Student: The target is a HicA family protein from a toxin-antitoxin system. Its sequence is MPMTPKEMVRLLKKNGFIYIKSNNGSHQKYHHPGRNITLSVPMHAKELKKGIERQLLKEAGLKPSQNGGKS

The starting antibody Fv, with VH and VL each numbered sequentially, is VH: QVQLVQSGAEMKKPGSSVKVSCKASGGTFHSTSIDWVRQAPGQGLEWMGGIDPESGTTKYAEKFQGRLTITADRATNTAYMELSSLRFEDTAIYYCARGYIVGDIFALIAYWGQGTLVTVSS VL: DIVMTQSPLSLPVTPGEPASISCRSNQSVVDDDGDDRLNWYLQRPGQSPQVLIYFVFNRFPGVPDRFSGSGSGTDFTLKISRVEAEDVGVYYCMQALEQPLTFGPGTKVDIK

Where does it sit?

Tutor: On a helix end and the neighboring strands and loops, including Lys13, Gly16, Ile18, Ile20, His31 and Pro33. Unprefixed residues are the target's; H: and L: mark the antibody's heavy and light chains. All structures here are predicted, and every verdict on binding comes from scoring their interfaces, not from measurement.

Student: Framework residue L:Tyr54 hydrogen-bonds to the Gly16 backbone and lies against Ile18 and Pro33, while L:Phe60 grazes Pro33. What do L:Y54R and L:F60R do?

Tutor: Predicted binding is greatly reduced, and no reliable pose emerges. Flexible, charged arginines probably suit this nonpolar patch poorly, though either could be responsible.

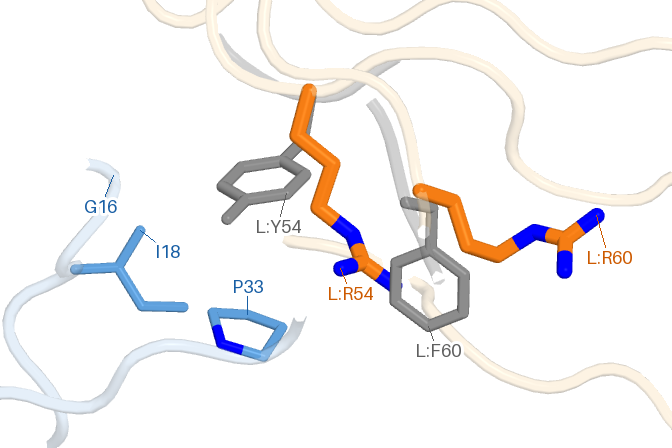
L:Y54R and L:F60R overlaid on the earlier pose near Gly16, Ile18 and Pro33, with old side chains gray, new ones orange and target residues blue. The close-ups each come from a single predicted structure, whose polar contacts are dashed; only those that persist from model to model count as bonds in the text.

Student: Next come H:F29I and H:Y100F. H:Phe29 has no consistent target contact; H:Tyr100, in CDR-H3, touches Ile18, His31 and Pro33 and hydrogen-bonds to His31.

Tutor: This mutant is inferior by the score, and its placement is uncertain. Phenylalanine lacks the hydroxyl for that bond, but replacing H:Phe29 might also disturb CDR-H1.

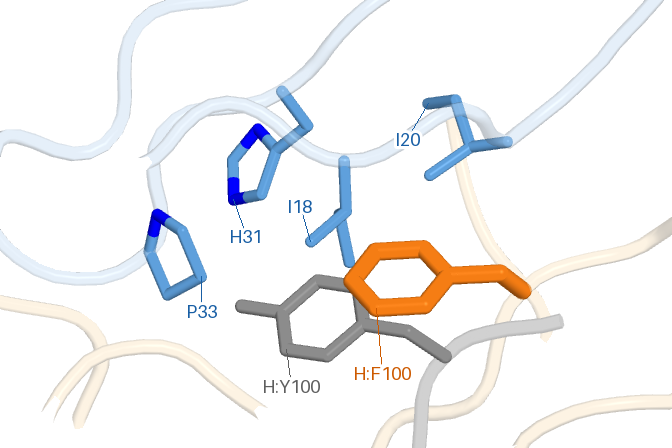
H:Y100F with Ile18, Ile20, His31 and Pro33.

Student: What about H:H30I with H:G103R? H:His30 just brushes Ile20, and H:Gly103 brushes Tyr19.

Tutor: Predicted binding is essentially unchanged, so the starting design remains the current lead. H:Ile30 skims Ile20 and Thr38, and H:Arg103 rests on Tyr19, with no evident net benefit.

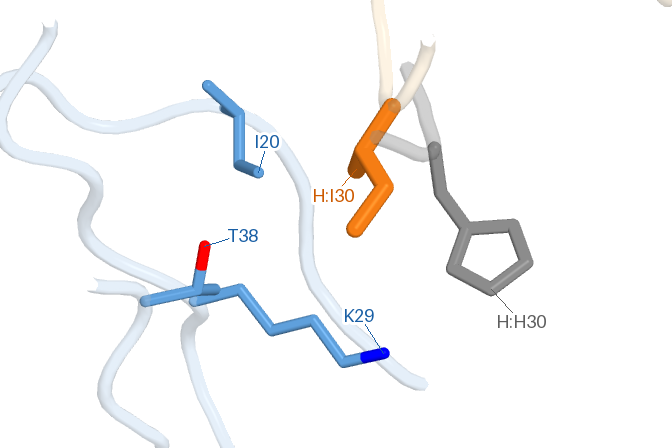
H:H30I with Ile20, Lys29 and Thr38.

Student: And H:Y100H with L:Y54N, replacing the tyrosines that bond to His31 and Gly16 and share Ile18 and Pro33?

Tutor: The pair ranks worse, without a dependable pose. Both replacements can form hydrogen bonds, but they are shorter and more polar, so they may neither reach the same partners nor cover the nonpolar surface.

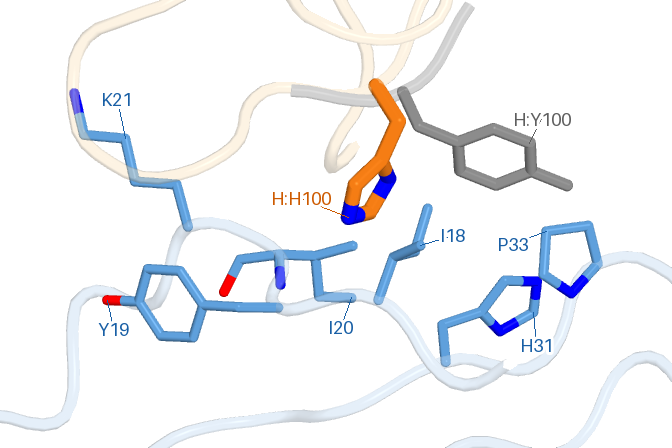
H:Y100H overlaid on the earlier pose, among Ile18, Tyr19, Ile20, Lys21, His31 and Pro33.

Student: H:F29M and H:G103T change the phenylalanine without steady contacts and the glycine beside Tyr19. How do they fare?

Tutor: They are computed to be unfavorable, and the docking is doubtful. Either might alter the shape of its loop, but the contacts don't settle it.

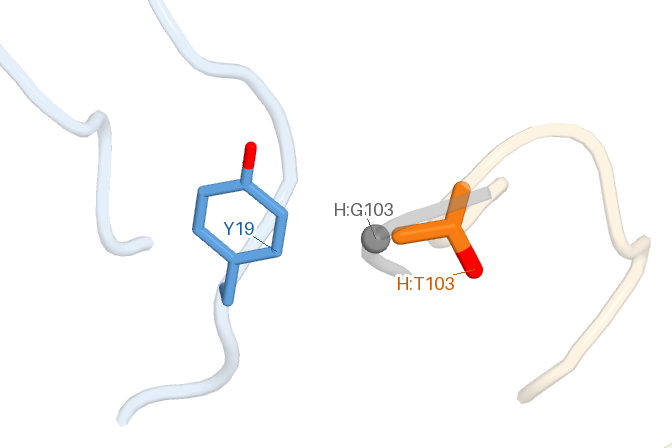
H:G103T beside Tyr19.

Student: H:Ser31 touches Ile20 and hydrogen-bonds to the Lys21 backbone. Suppose H:S31Y is combined with L:F60Y, at the ring grazing Pro33?

Tutor: The score is about level, so neither is kept. H:Tyr31 stays against Ile20 but loses the bond, while L:Tyr60 meets Pro33 more fully. A loss and a gain may cancel.

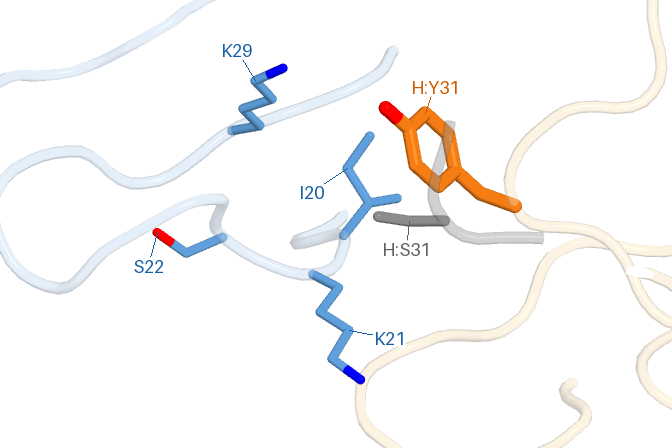
H:S31Y with Ile20, Lys21, Ser22 and Lys29.

Student: Now H:Y100M with H:I101L? The tyrosine covers Ile18, His31 and Pro33; the isoleucine lightly touches Tyr19, Ile20 and Lys21.

Tutor: Predicted affinity decreases, and no pose is convincing. Methionine is hydrophobic but has neither a flat ring nor a hydroxyl, which could matter, although the leucine may contribute.

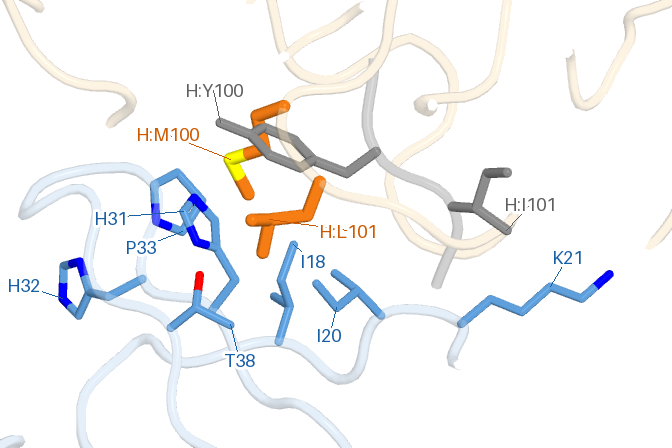
H:Y100M and H:I101L overlaid on the earlier pose, near Ile18, Ile20, Lys21, His31, His32, Pro33 and Thr38.

Student: What does H:Y100A do alone, at that same contact with Ile18, His31 and Pro33?

Tutor: It ranks far worse and has no trustworthy pose. This isolates the position: a methyl group presumably cannot fill the space the tyrosine occupies between those residues.

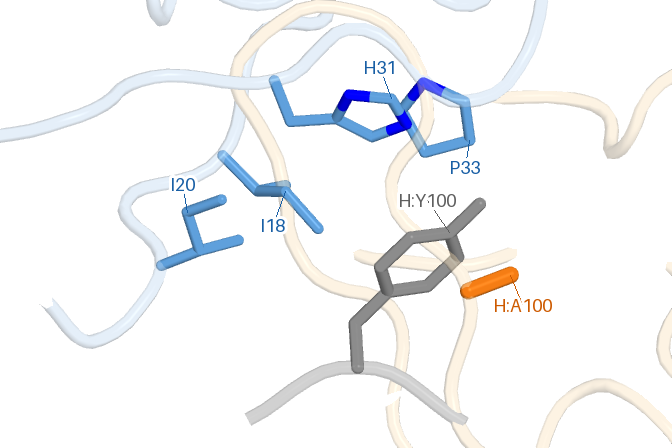
H:Y100A overlaid on the earlier pose, with Ile18, Ile20, His31 and Pro33.

Student: In CDR-L2, L:Arg59 makes no steady contact and L:Phe60 only grazes Pro33. What follows from L:R59Q and L:F60A?

Tutor: Predicted binding is improved, and this mutant becomes the current lead. Neither new residue keeps a target contact, but H:Ile109 now meets Ile18. Removing bulk, or a positive charge near a lysine-rich target, may let the antibody settle differently; the contacts give no direct explanation.

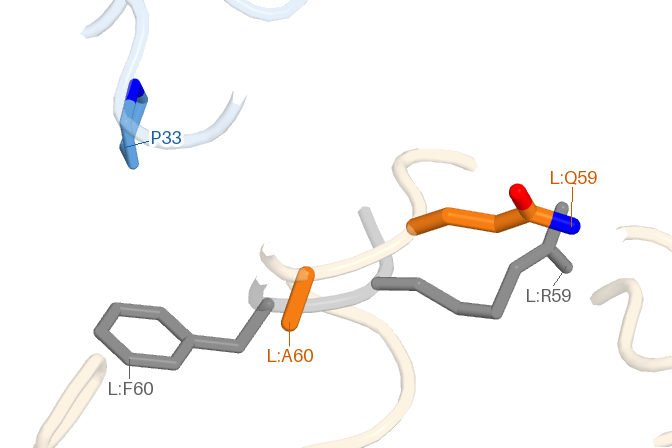
L:F60A and L:R59Q near Pro33.

Student: On that background, what of H:Y100K and L:F55E? The tyrosine spans Ile18, His31 and Pro33, and L:Phe55 also touches Ile18.

Tutor: The combination is strongly unfavorable in the calculation, with no credible pose. Both mutations put charges where rings covered Ile18, and burying charge there is probably costly.

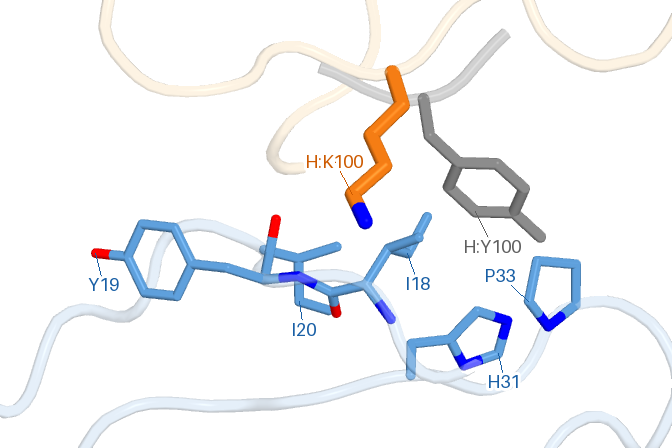
H:Y100K overlaid on the earlier pose, with Ile18, Tyr19, Ile20, His31 and Pro33.

Student: Then H:S31N with L:N58H? The serine touches Ile20 and bonds to the Lys21 backbone; L:Asn58 now both touches Gly16 and bonds to its backbone.

Tutor: This mutant is superior by the score and takes over as the current lead. H:Asn31 keeps Ile20 but not the bond. L:His58 lies against Gly16 and hydrogen-bonds to the Lys13 backbone. Its ring may fit the helix end well, but the credit belongs to the pair.

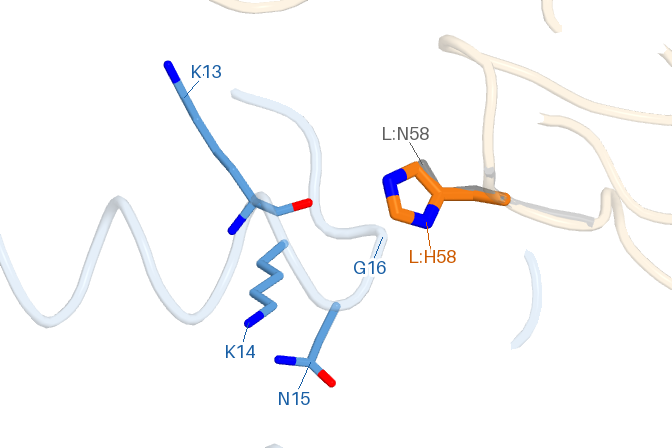
L:N58H with Lys13, Lys14, Asn15 and Gly16.

Student: What if L:H58L replaces that histidine at Lys13 and Gly16, while H:Y100F changes the tyrosine bonded to His31?

Tutor: Predicted affinity decreases sharply, leaving the pose unresolved. Both side chains lose their hydrogen-bonding groups, suggesting that hydrophobic bulk is not enough at one or both positions.

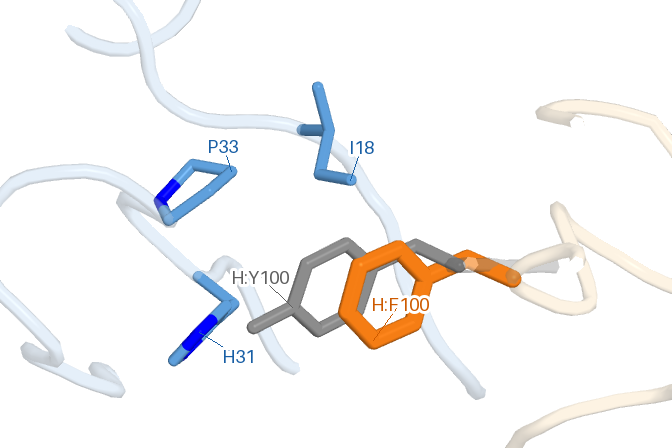
H:Y100F with Ile18, His31 and Pro33.

Student: L:Asp33, in CDR-L1, forms a salt bridge with Lys13. How does L:D33N compare?

Tutor: It ranks worse than the current lead. L:Asn33 makes only glancing contact with Lys13. Since the shape is nearly the same, the negative charge is probably what counts.

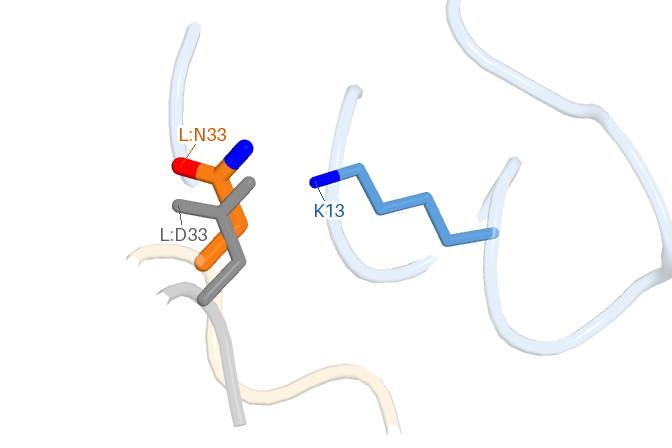
L:D33N beside Lys13.

Student: In the current lead, H:Gly103 makes a backbone-to-backbone hydrogen bond with Tyr19. What about H:G103L?

Tutor: Predicted binding is reduced. Leucine lies against Tyr19, but the backbone bond disappears. Glycine may permit a closer approach here. Arginine was tolerated earlier, though with a second mutation and in a design lacking that bond.

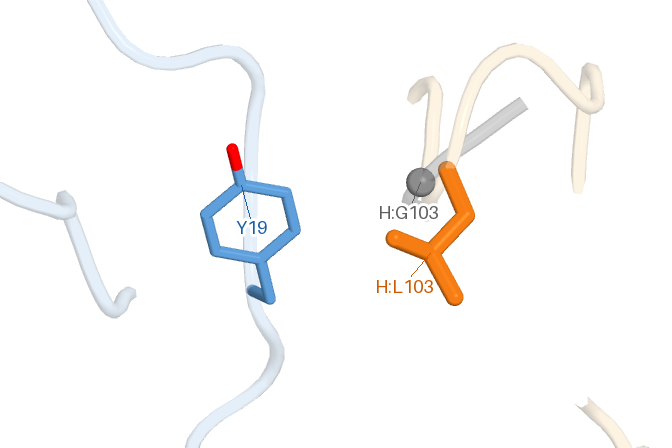
H:G103L beside Tyr19.

Student: L:Asp35 also forms a salt bridge with Lys13. What happens with L:D35I?

Tutor: Predicted affinity increases, making this the current lead. L:Ile35 rests against Lys14, probably along the hydrocarbon part of its side chain, while L:Asp33 still pairs with Lys13. Elsewhere, H:Asn31 gains a bond to the Tyr19 backbone, H:Tyr100 reaches Ile20, and L:Tyr54 bonds to His32, while L:Tyr54 and L:Phe55 leave Ile18. The benefit may partly come from this wider shift.

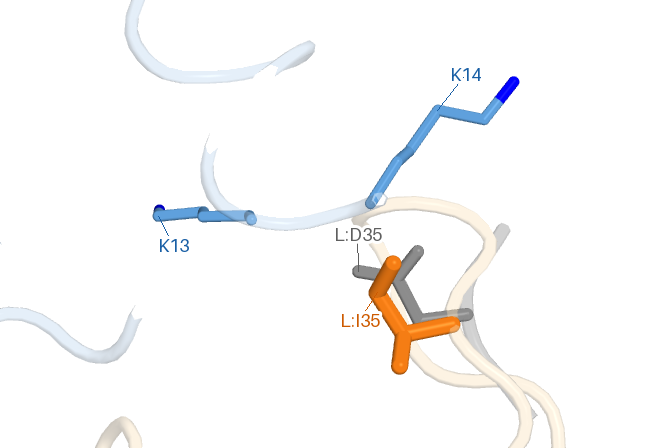
L:D35I with Lys13 and Lys14, the old binder overlaid on the new pose.

Student: Which design is best overall?

Tutor: That one, carrying H:S31N, L:D35I, L:N58H, L:R59Q and L:F60A. It ranks far better than the start, with a confidently predicted interface. Its sequence is VH: QVQLVQSGAEMKKPGSSVKVSCKASGGTFHNTSIDWVRQAPGQGLEWMGGIDPESGTTKYAEKFQGRLTITADRATNTAYMELSSLRFEDTAIYYCARGYIVGDIFALIAYWGQGTLVTVSS VL: DIVMTQSPLSLPVTPGEPASISCRSNQSVVDDDGIDRLNWYLQRPGQSPQVLIYFVFHQAPGVPDRFSGSGSGTDFTLKISRVEAEDVGVYYCMQALEQPLTFGPGTKVDIK

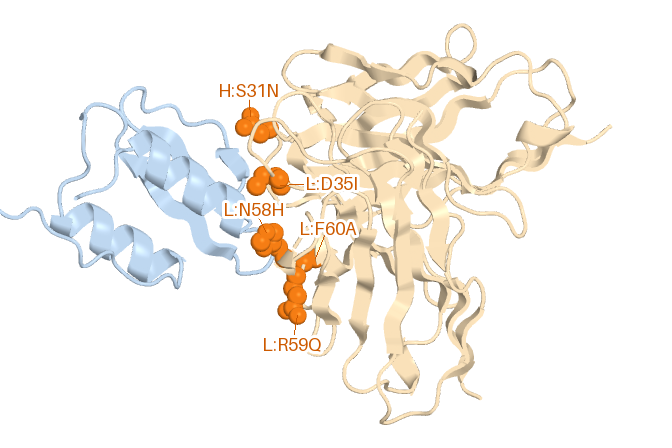
The whole final complex, target pale blue and binder pale orange, with side chains that differ from the start as orange spheres.

Student: So what does this target want from a binder?

Tutor: The predictions favor a nonpolar center surrounded by polar partners. H:Tyr100 covers Ile18, Ile20, His31 and Pro33, and every mutant replacing it ranks worse. Its bond to His31 is absent from the final model, so ring packing may be its main job. H:Val102 adds to the cover on Ile18, and L:Pro61 meets Pro33 and Gly34.

Around this, the models favor side chains that bond to exposed backbone: L:Tyr54 at Gly16, L:His58 now at Lys14 and Gly16, and H:Asn31 at Tyr19, though none is tested alone. For the lysines, they favor acids at L:Asp33 for Lys13 and, untested, H:Glu54 for Lys21, but hydrophobic L:Ile35 against Lys14.

They argue against shrinking H:Tyr100, placing charges over Ile18 and Pro33, neutralizing L:Asp33, or trading the backbone bond of H:Gly103 for leucine's bulk.